Tuning a minibinder against an N-acetyltransferase domain

The target is an N-acetyltransferase domain-containing protein from Olsenella. The site spans an arginine-rich helix, a stretch of loop and short helix bearing more arginines, and neighbouring strands with acidic side chains.

Target sequence: MAEILPMTEADLEAKARLHVRCWHETYEGLVPQAWLDENITYGRMLARQRRIGWERVLLAWDRGVPVGFASWEDEARAWAGRRGVSEVSSIYLLRSHQGRGVGRALMEAALERCAHESVALLVLAGNDRAIGFYEHLGFSLTGRSVADEPLTELEMLR

Starting binder, 89 residues: MSIKSQVFLSLMELLESKGYDVSELLDKPDGENDARSLFLRLIKKARRLASASEIEEVFKSFGIEADLAKPTEEEANKLFEKVEKKDEQ

Here is the predicted structure of the unmutated complex.
Amino acid sequence: MAEILPMTEADLEAKARLHVRCWHETYEGLVPQAWLDENITYGRMLARQRRIGWERVLLAWDRGVPVGFASWEDEARAWAGRRGVSEVSSIYLLRSHQGRGVGRALMEAALERCAHESVALLVLAGNDRAIGFYEHLGFSLTGRSVADEPLTELEMLR
Amino acid sequence: MSIKSQVFLSLMELLESKGYDVSELLDKPDGENDARSLFLRLIKKARRLASASEIEEVFKSFGIEADLAKPTEEEANKLFEKVEKKDEQ
Repeated sequence: MAEILPMTEADLEAKARLHVRCWHETYEGLVPQAWLDENITYGRMLARQRRIGWERVLLAWDRGVPVGFASWEDEARAWAGRRGVSEVSSIYLLRSHQGRGVGRALMEAALERCAHESVALLVLAGNDRAIGFYEHLGFSLTGRSVADEPLTELEMLR
Repeated sequence: MSIKSQVFLSLMELLESKGYDVSELLDKPDGENDARSLFLRLIKKARRLASASEIEEVFKSFGIEADLAKPTEEEANKLFEKVEKKDEQ
């Protein structure tokens, strides 16, 4: 079973590669391919991770290979319009490791790290599999959406 | 430098601290490029990247009170007007 560990600086390149793979696998058919190809690249993901750091990132490892990641914010970003709420800002798995309990383990570990009991997240409109996954983990759609062209995301709260 | 310019620089610094390349907001060849439009784009992006407290702290350092826990474009417009009034002083 996968191990959930905090990210370290040594993991930067591996995490950037994992980020690219996870996004292309997850959003194929949901987000314009040209947008994915232009925006979700190794160089951009590595540079971004270096700028923001890795203190609030967890990696899932299977036999020494990273297969998923999650990140959180102790105070939800302002899009949420809420105070006293944490945020799970990312959670992704490679397709090969979905449906095997790794996603639940990642989410539970991220939630344990959050400063607040109430937690928000955004999920891409139309990603019904992810919405269902979050619902099984206690999140509910709030009815709010956030647009950032070309993407529309839906708020869920736990 | 004007208060407005200082506010814009501080917001851009906040965005860059969150890993965002602010030049992407400035690269709008067919969009509106007046100060209010740029401000609204900066605030919209900041709300995606930073907490309400972090954004409000930028304004507090200029003596401007902001409440960004409520996501309304009207509040962003009112905030811009406060920034412009500070420049008049």

Every structure and effect on binding here is a computer prediction, not a measurement. Each variant is built on the incumbent, the best design so far, and compared with it.

1. In the starting binder, Lys45 forms a salt bridge with target Asp148, Leu49 grazes target Arg77, and Ala52 grazes target Ala78 and Arg83. What do K45R, L49E and A52I do? Result: The variant scores far above the start and becomes the incumbent. Arg45 keeps the bridge, Glu49 stays peripheral, and Ile52 packs against target Ala78, Gly81, Arg82 and Arg83. Binder Arg47 also gains packing on target Trp79. The larger hydrophobic side chain at 52 plausibly fills empty space, though no mutation is tested alone.

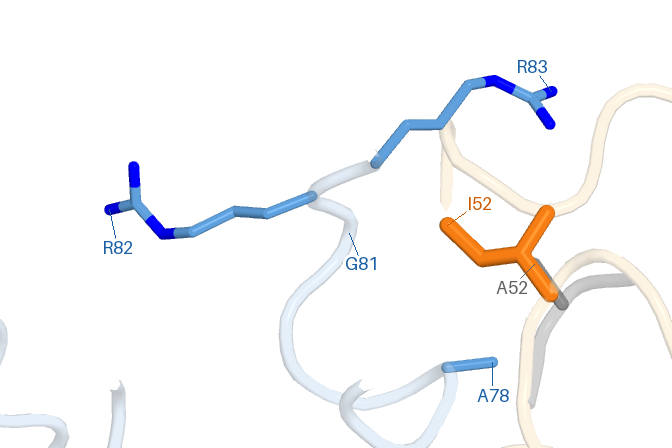
A52I beside target Ala78, Gly81, Arg82 and Arg83, with the old side chain gray, the new one orange and target residues blue. Dashes in these pictures mark polar contacts in a single prediction; only those that persist from model to model count as bonds in the text.

2. Binder Arg48 bridges to target Asp148 and Glu153, while binder Glu49 and Leu68 make only glancing contact. How do R48H, E49Q and L68A fare? Result: They are predicted to impair binding. His48 still packs on target Val146 and Asp148 but makes neither salt bridge, probably because histidine is shorter and mostly uncharged.

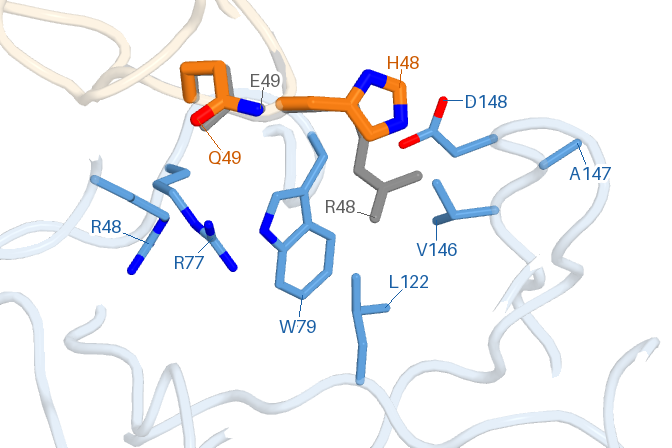
R48H and E49Q near target Arg77, Val146 and Asp148.

3. Binder Arg45 pairs with target Asp148, and binder Asp67 with target Arg83; binder Glu49 and Ala69 only brush the surface. What follows from R45L, E49L, D67S and A69K? Result: The variant scores far below the incumbent. The binder sits differently, and none of the four new residues holds a steady contact. Removing two charge pairs may have loosened its placement.

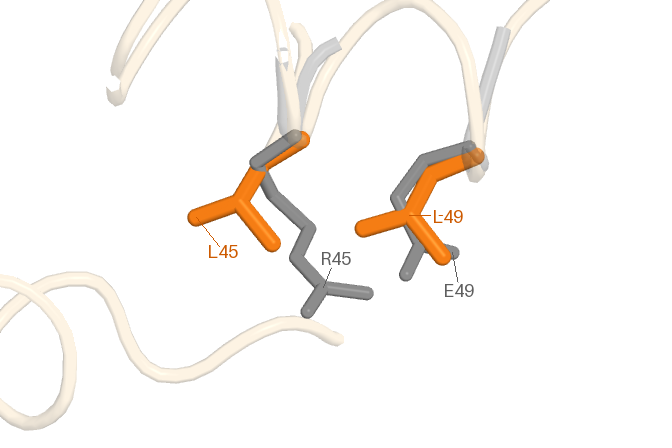
R45L and E49L, with the old binder laid onto the new pose and no target residue close enough to draw.

4. Binder Arg47 hydrogen-bonds to the backbone of target Ala78 and Trp79, Arg48 reaches the target's acidic pair, and Ile52 packs around target Gly81. Where do R47V, R48W and I52E lead? Result: A large destabilization of the complex is predicted, and no reliable binding arrangement emerges. Losing two arginines and putting charge at a packing position are all plausible causes.

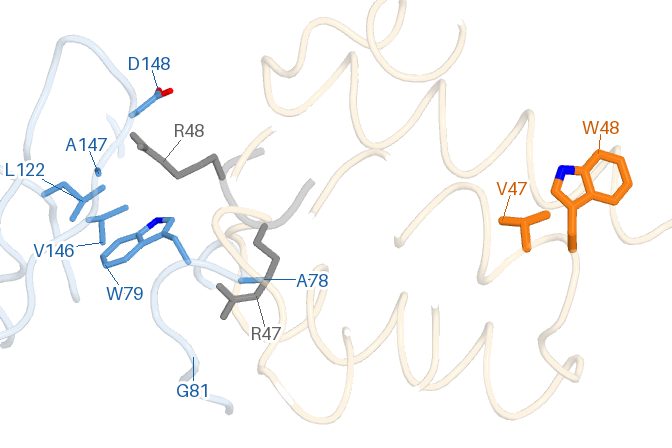
R48W and R47V laid onto the earlier pose, near target Ala78, Trp79, Val146 and Asp148.

5. Binder Ala50 shares a backbone hydrogen bond with target Ala78, Arg45 bridges to target Asp148, and binder Lys18 and Ala69 lie at the fringe. What about K18Y, R45K, A50T and A69L? Result: This variant scores far lower, and its placement is uncertain. Lys45 made the bridge in the starting binder, so suspicion falls more on the other three, perhaps on added bulk at 50 or 69.

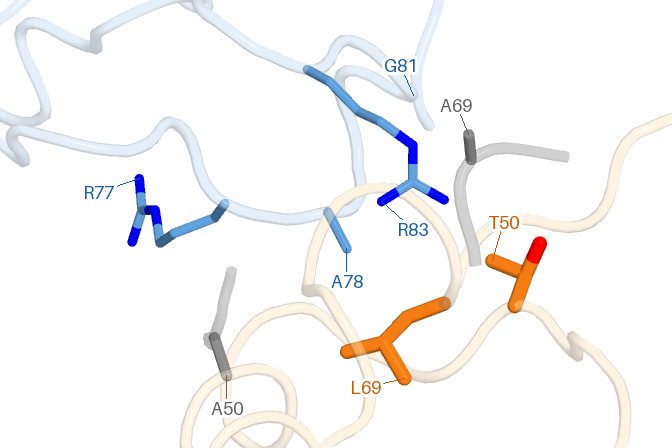
A50T and A69L laid onto the earlier pose, near target Arg77, Ala78, Gly81 and Arg83.

6. Binder Arg47 grips target Ala78 and Trp79, whereas binder Glu16, Glu49 and Leu68 hardly meet the target. What comes of E16R, R47K, E49D and L68G? Result: Predicted binding is greatly impaired, with no dependable pose. Lysine may be a poor substitute for arginine's hydrogen-bonding head, and Arg16 could repel target Arg51.

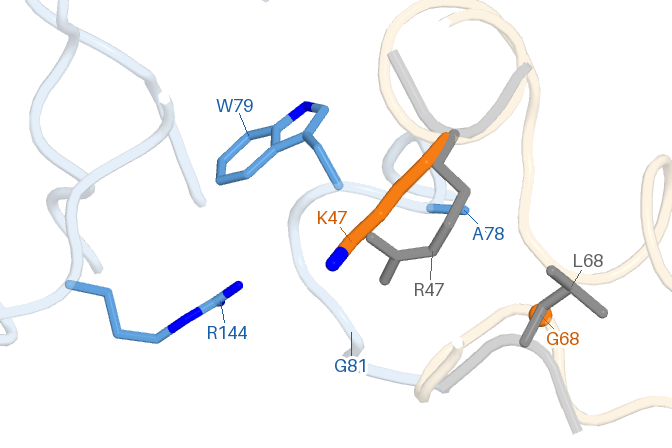
R47K and L68G laid onto the earlier pose, near target Ala78, Trp79 and Gly81.

7. Binder Gly19, in a loop, skims target Arg48, Arg51 and Ile52. Binder Leu68 skims target Ala78 and Arg83, and binder Ala66 and Pro71 have no steady contact. How do G19F, A66V, L68M and P71M compare? Result: The variant is predicted to improve binding and takes over as incumbent, carrying all four mutations forward. Phe19 packs on target Ala47, Arg48 and Arg51, while the other three add no direct contact. Binder Glu16 gains a backbone hydrogen bond to target Arg51, and binder Arg48 loses one to target Arg77. The ring is the likeliest contributor, since aromatic faces lie well against arginine side chains.

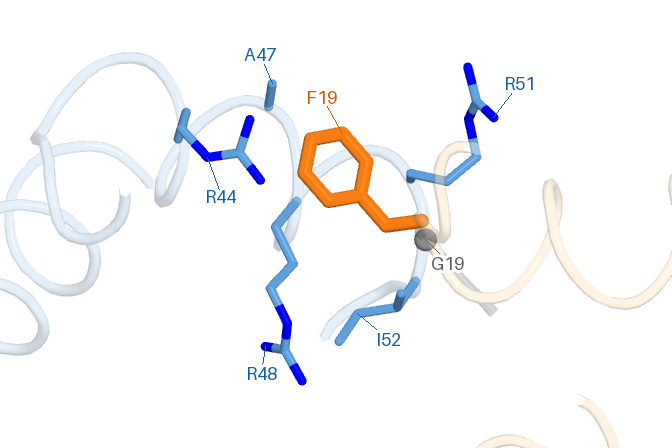
G19F beside target Ala47, Arg48 and Arg51.

8. Binder Phe19 rests on the target's arginine-rich helix, and binder Arg47 and Ala50 hydrogen-bond to target Ala78. What is the effect of F19R, R47L and A50G? Result: The complex is predicted to be much less stable. The backbone-to-backbone bonds survive, but Leu47 cannot supply the side-chain bond to target Ala78. Arg19 shifts to target Arg51 and Ile52, where like charges may be unfavorable.

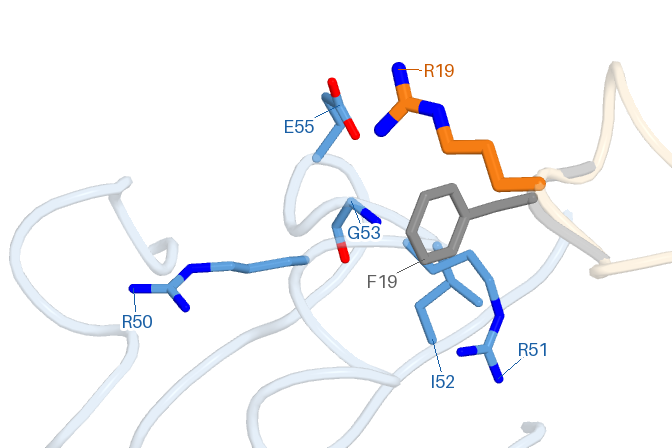
F19R near target Arg50, Arg51 and Ile52, with the old binder laid onto the new pose.

9. Binder Glu56 bridges to target Arg83, Arg47 holds target Ala78, Arg48 holds the target's acidic pair, and Ser17 grazes target Arg51. How does the binder take S17N, R47L, R48Q and E56K? Result: It scores far below the incumbent. The pose changes, with Leu47 on target Pro150 and the other three lacking steady contact. Disrupting charge pairs on both sides of the site probably contributes.

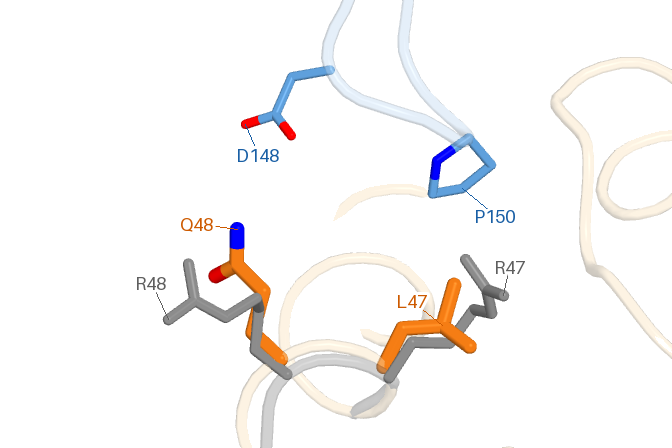
R48Q and R47L near target Asp148 and Pro150, with the old binder laid onto the new pose.

10. Binder Glu16 and Phe19 contact target Arg51, Glu49 brushes target Arg77, and Glu56 pairs with target Arg83. What happens with E16K, F19L, E49R and E56D? Result: Binding is predicted to suffer greatly. Asp56 keeps the bridge, but Lys16 loses contact, and Leu19 leaves target Ala47 and Arg48 for Arg51 and Ile52. Losing the ring and adding positive charge near target arginines may both cost.

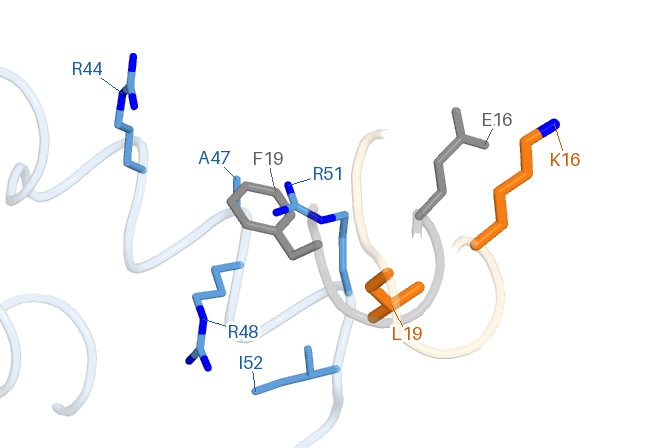
F19L and E16K beside target Ala47, Arg48, Arg51 and Ile52.

11. Binder Phe19 covers target Ala47, Arg48 and Arg51; binder Arg47 and Arg48 bond to target Ala78 and the acidic pair, respectively; binder Ala69 packs on target Gly81. What do F19G, R47K, R48K and A69E yield? Result: The variant falls far below the incumbent, despite new bridges from Glu69 to target Arg83 and binder Glu24 to target Arg44. Gly19 makes little contact, Lys47 lacks the side-chain hydrogen bond, and Lys48 bridges only to target Glu153. Keeping the charge at 47 and 48 may not replace arginine's multiple hydrogen-bond donors.

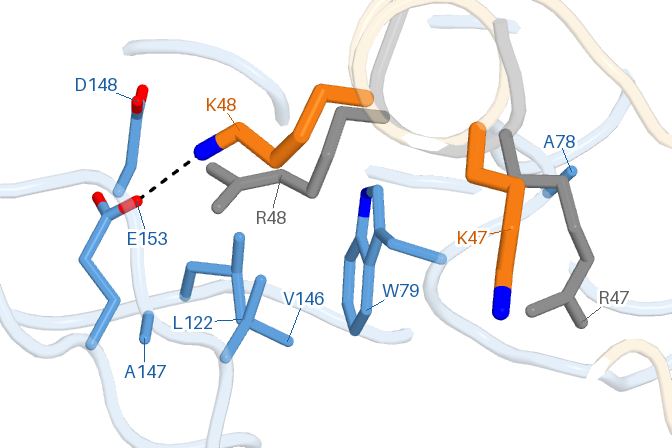
R48K and R47K near target Ala78, Trp79, Asp148 and Glu153.

12. Binder Arg45 bridges to target Asp148, and binder Glu56 and Asp67 both bridge to target Arg83. How do R45A, E56R and D67F score? Result: Far below the incumbent, with no trustworthy placement. None of these bridges can remain, and Arg56 would probably repel target Arg83.

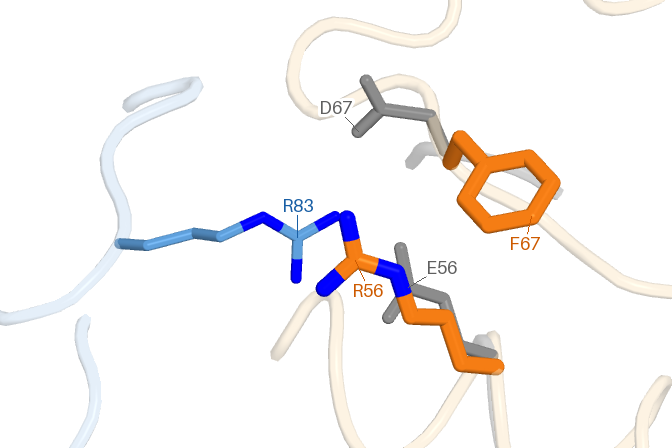
E56R and D67F laid onto the earlier pose, near target Arg83.

13. Binder Ser17 and Phe19 face the target's arginine-rich helix, while binder Arg48 bonds to target Asp148, Glu153 and the Ala147 backbone. What changes with S17W, F19V and R48L? Result: The mutations are predicted to destabilize the complex. Trp17 stays marginal, Val19 trades the packing for a backbone hydrogen bond to target Arg51, and Leu48 touches target Asp148 without a bridge. The contacts do not explain why this costs less than variants that keep a charge at 48.

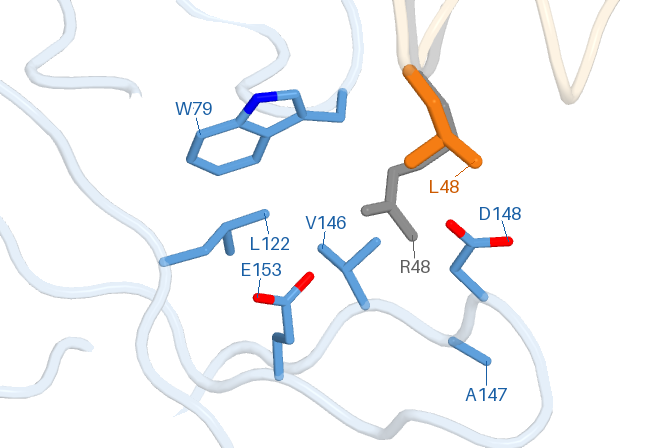
R48L near target Val146, Ala147, Asp148 and Glu153.

14. Binder Glu16 and Ala50 make backbone hydrogen bonds to target Arg51 and Ala78, respectively, and binder Arg48 and Glu56 make salt bridges. Where do E16F, R48Q, A50L and E56D land? Result: The variant scores far lower. Phe16, Leu50 and Asp56 preserve their contacts, but Gln48 has only a backbone bond to target Arg77. Losing the acidic pair is the most visible explanation.

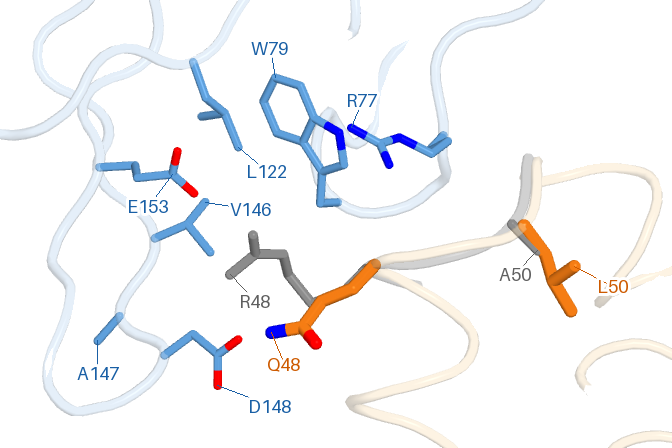
R48Q and A50L near target Arg77, Asp148 and Glu153.

15. Binder Ser17 grazes target Arg51, Phe19 packs against it and its neighbours, and binder Arg48 spans target Asp148 and Glu153. What is the outcome of S17G, F19K and R48K? Result: A large impairment of binding is predicted. Gly17 loses contact, Lys19 packs only on target Arg51, and Lys48 bridges only to target Asp148. Lysine again seems unable to serve both acids.

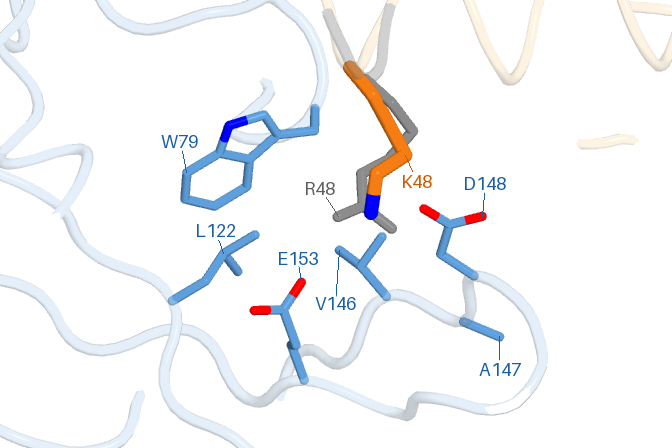
R48K near target Val146, Asp148 and Glu153.

The best design is variant 7, which scores far above the start and has a confidently predicted interface. It carries G19F, K45R, L49E, A52I, A66V, L68M and P71M.

Final sequence: MSIKSQVFLSLMELLESKFYDVSELLDKPDGENDARSLFLRLIKRARREASISEIEEVFKSFGIEVDMAKMTEEEANKLFEKVEKKDEQ

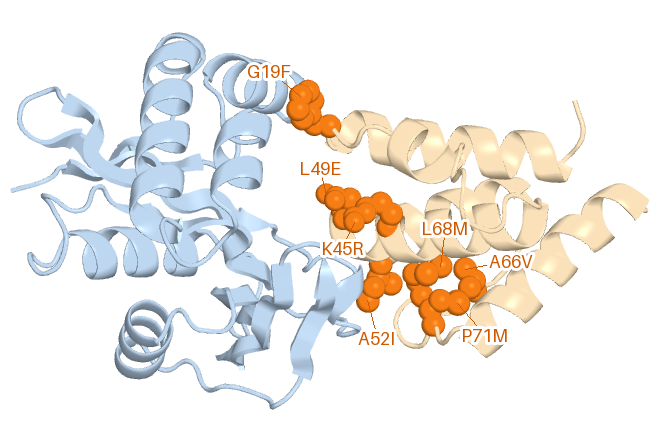
The final complex, target pale blue and binder pale orange, with side chains that differ from the start as orange spheres.

What does this target want? Mutations always came in groups, so each preference is an inference. The predictions favor arginine at binder 48 to span target Asp148 and Glu153, backed by a positive residue at 45. They favor arginine at binder 47 to hydrogen-bond to the target Ala78 backbone, and acids at binder 56 and 67 for target Arg83. For packing, they favor phenylalanine at binder 19 against target Ala47, Arg48 and Arg51, isoleucine at 52 against target Ala78, Gly81 and Arg83, and alanine at 50 and 69. They argue against replacing binder Arg47 or Arg48, even with lysine, removing the ring at 19, and turning positive charges toward the target's arginines.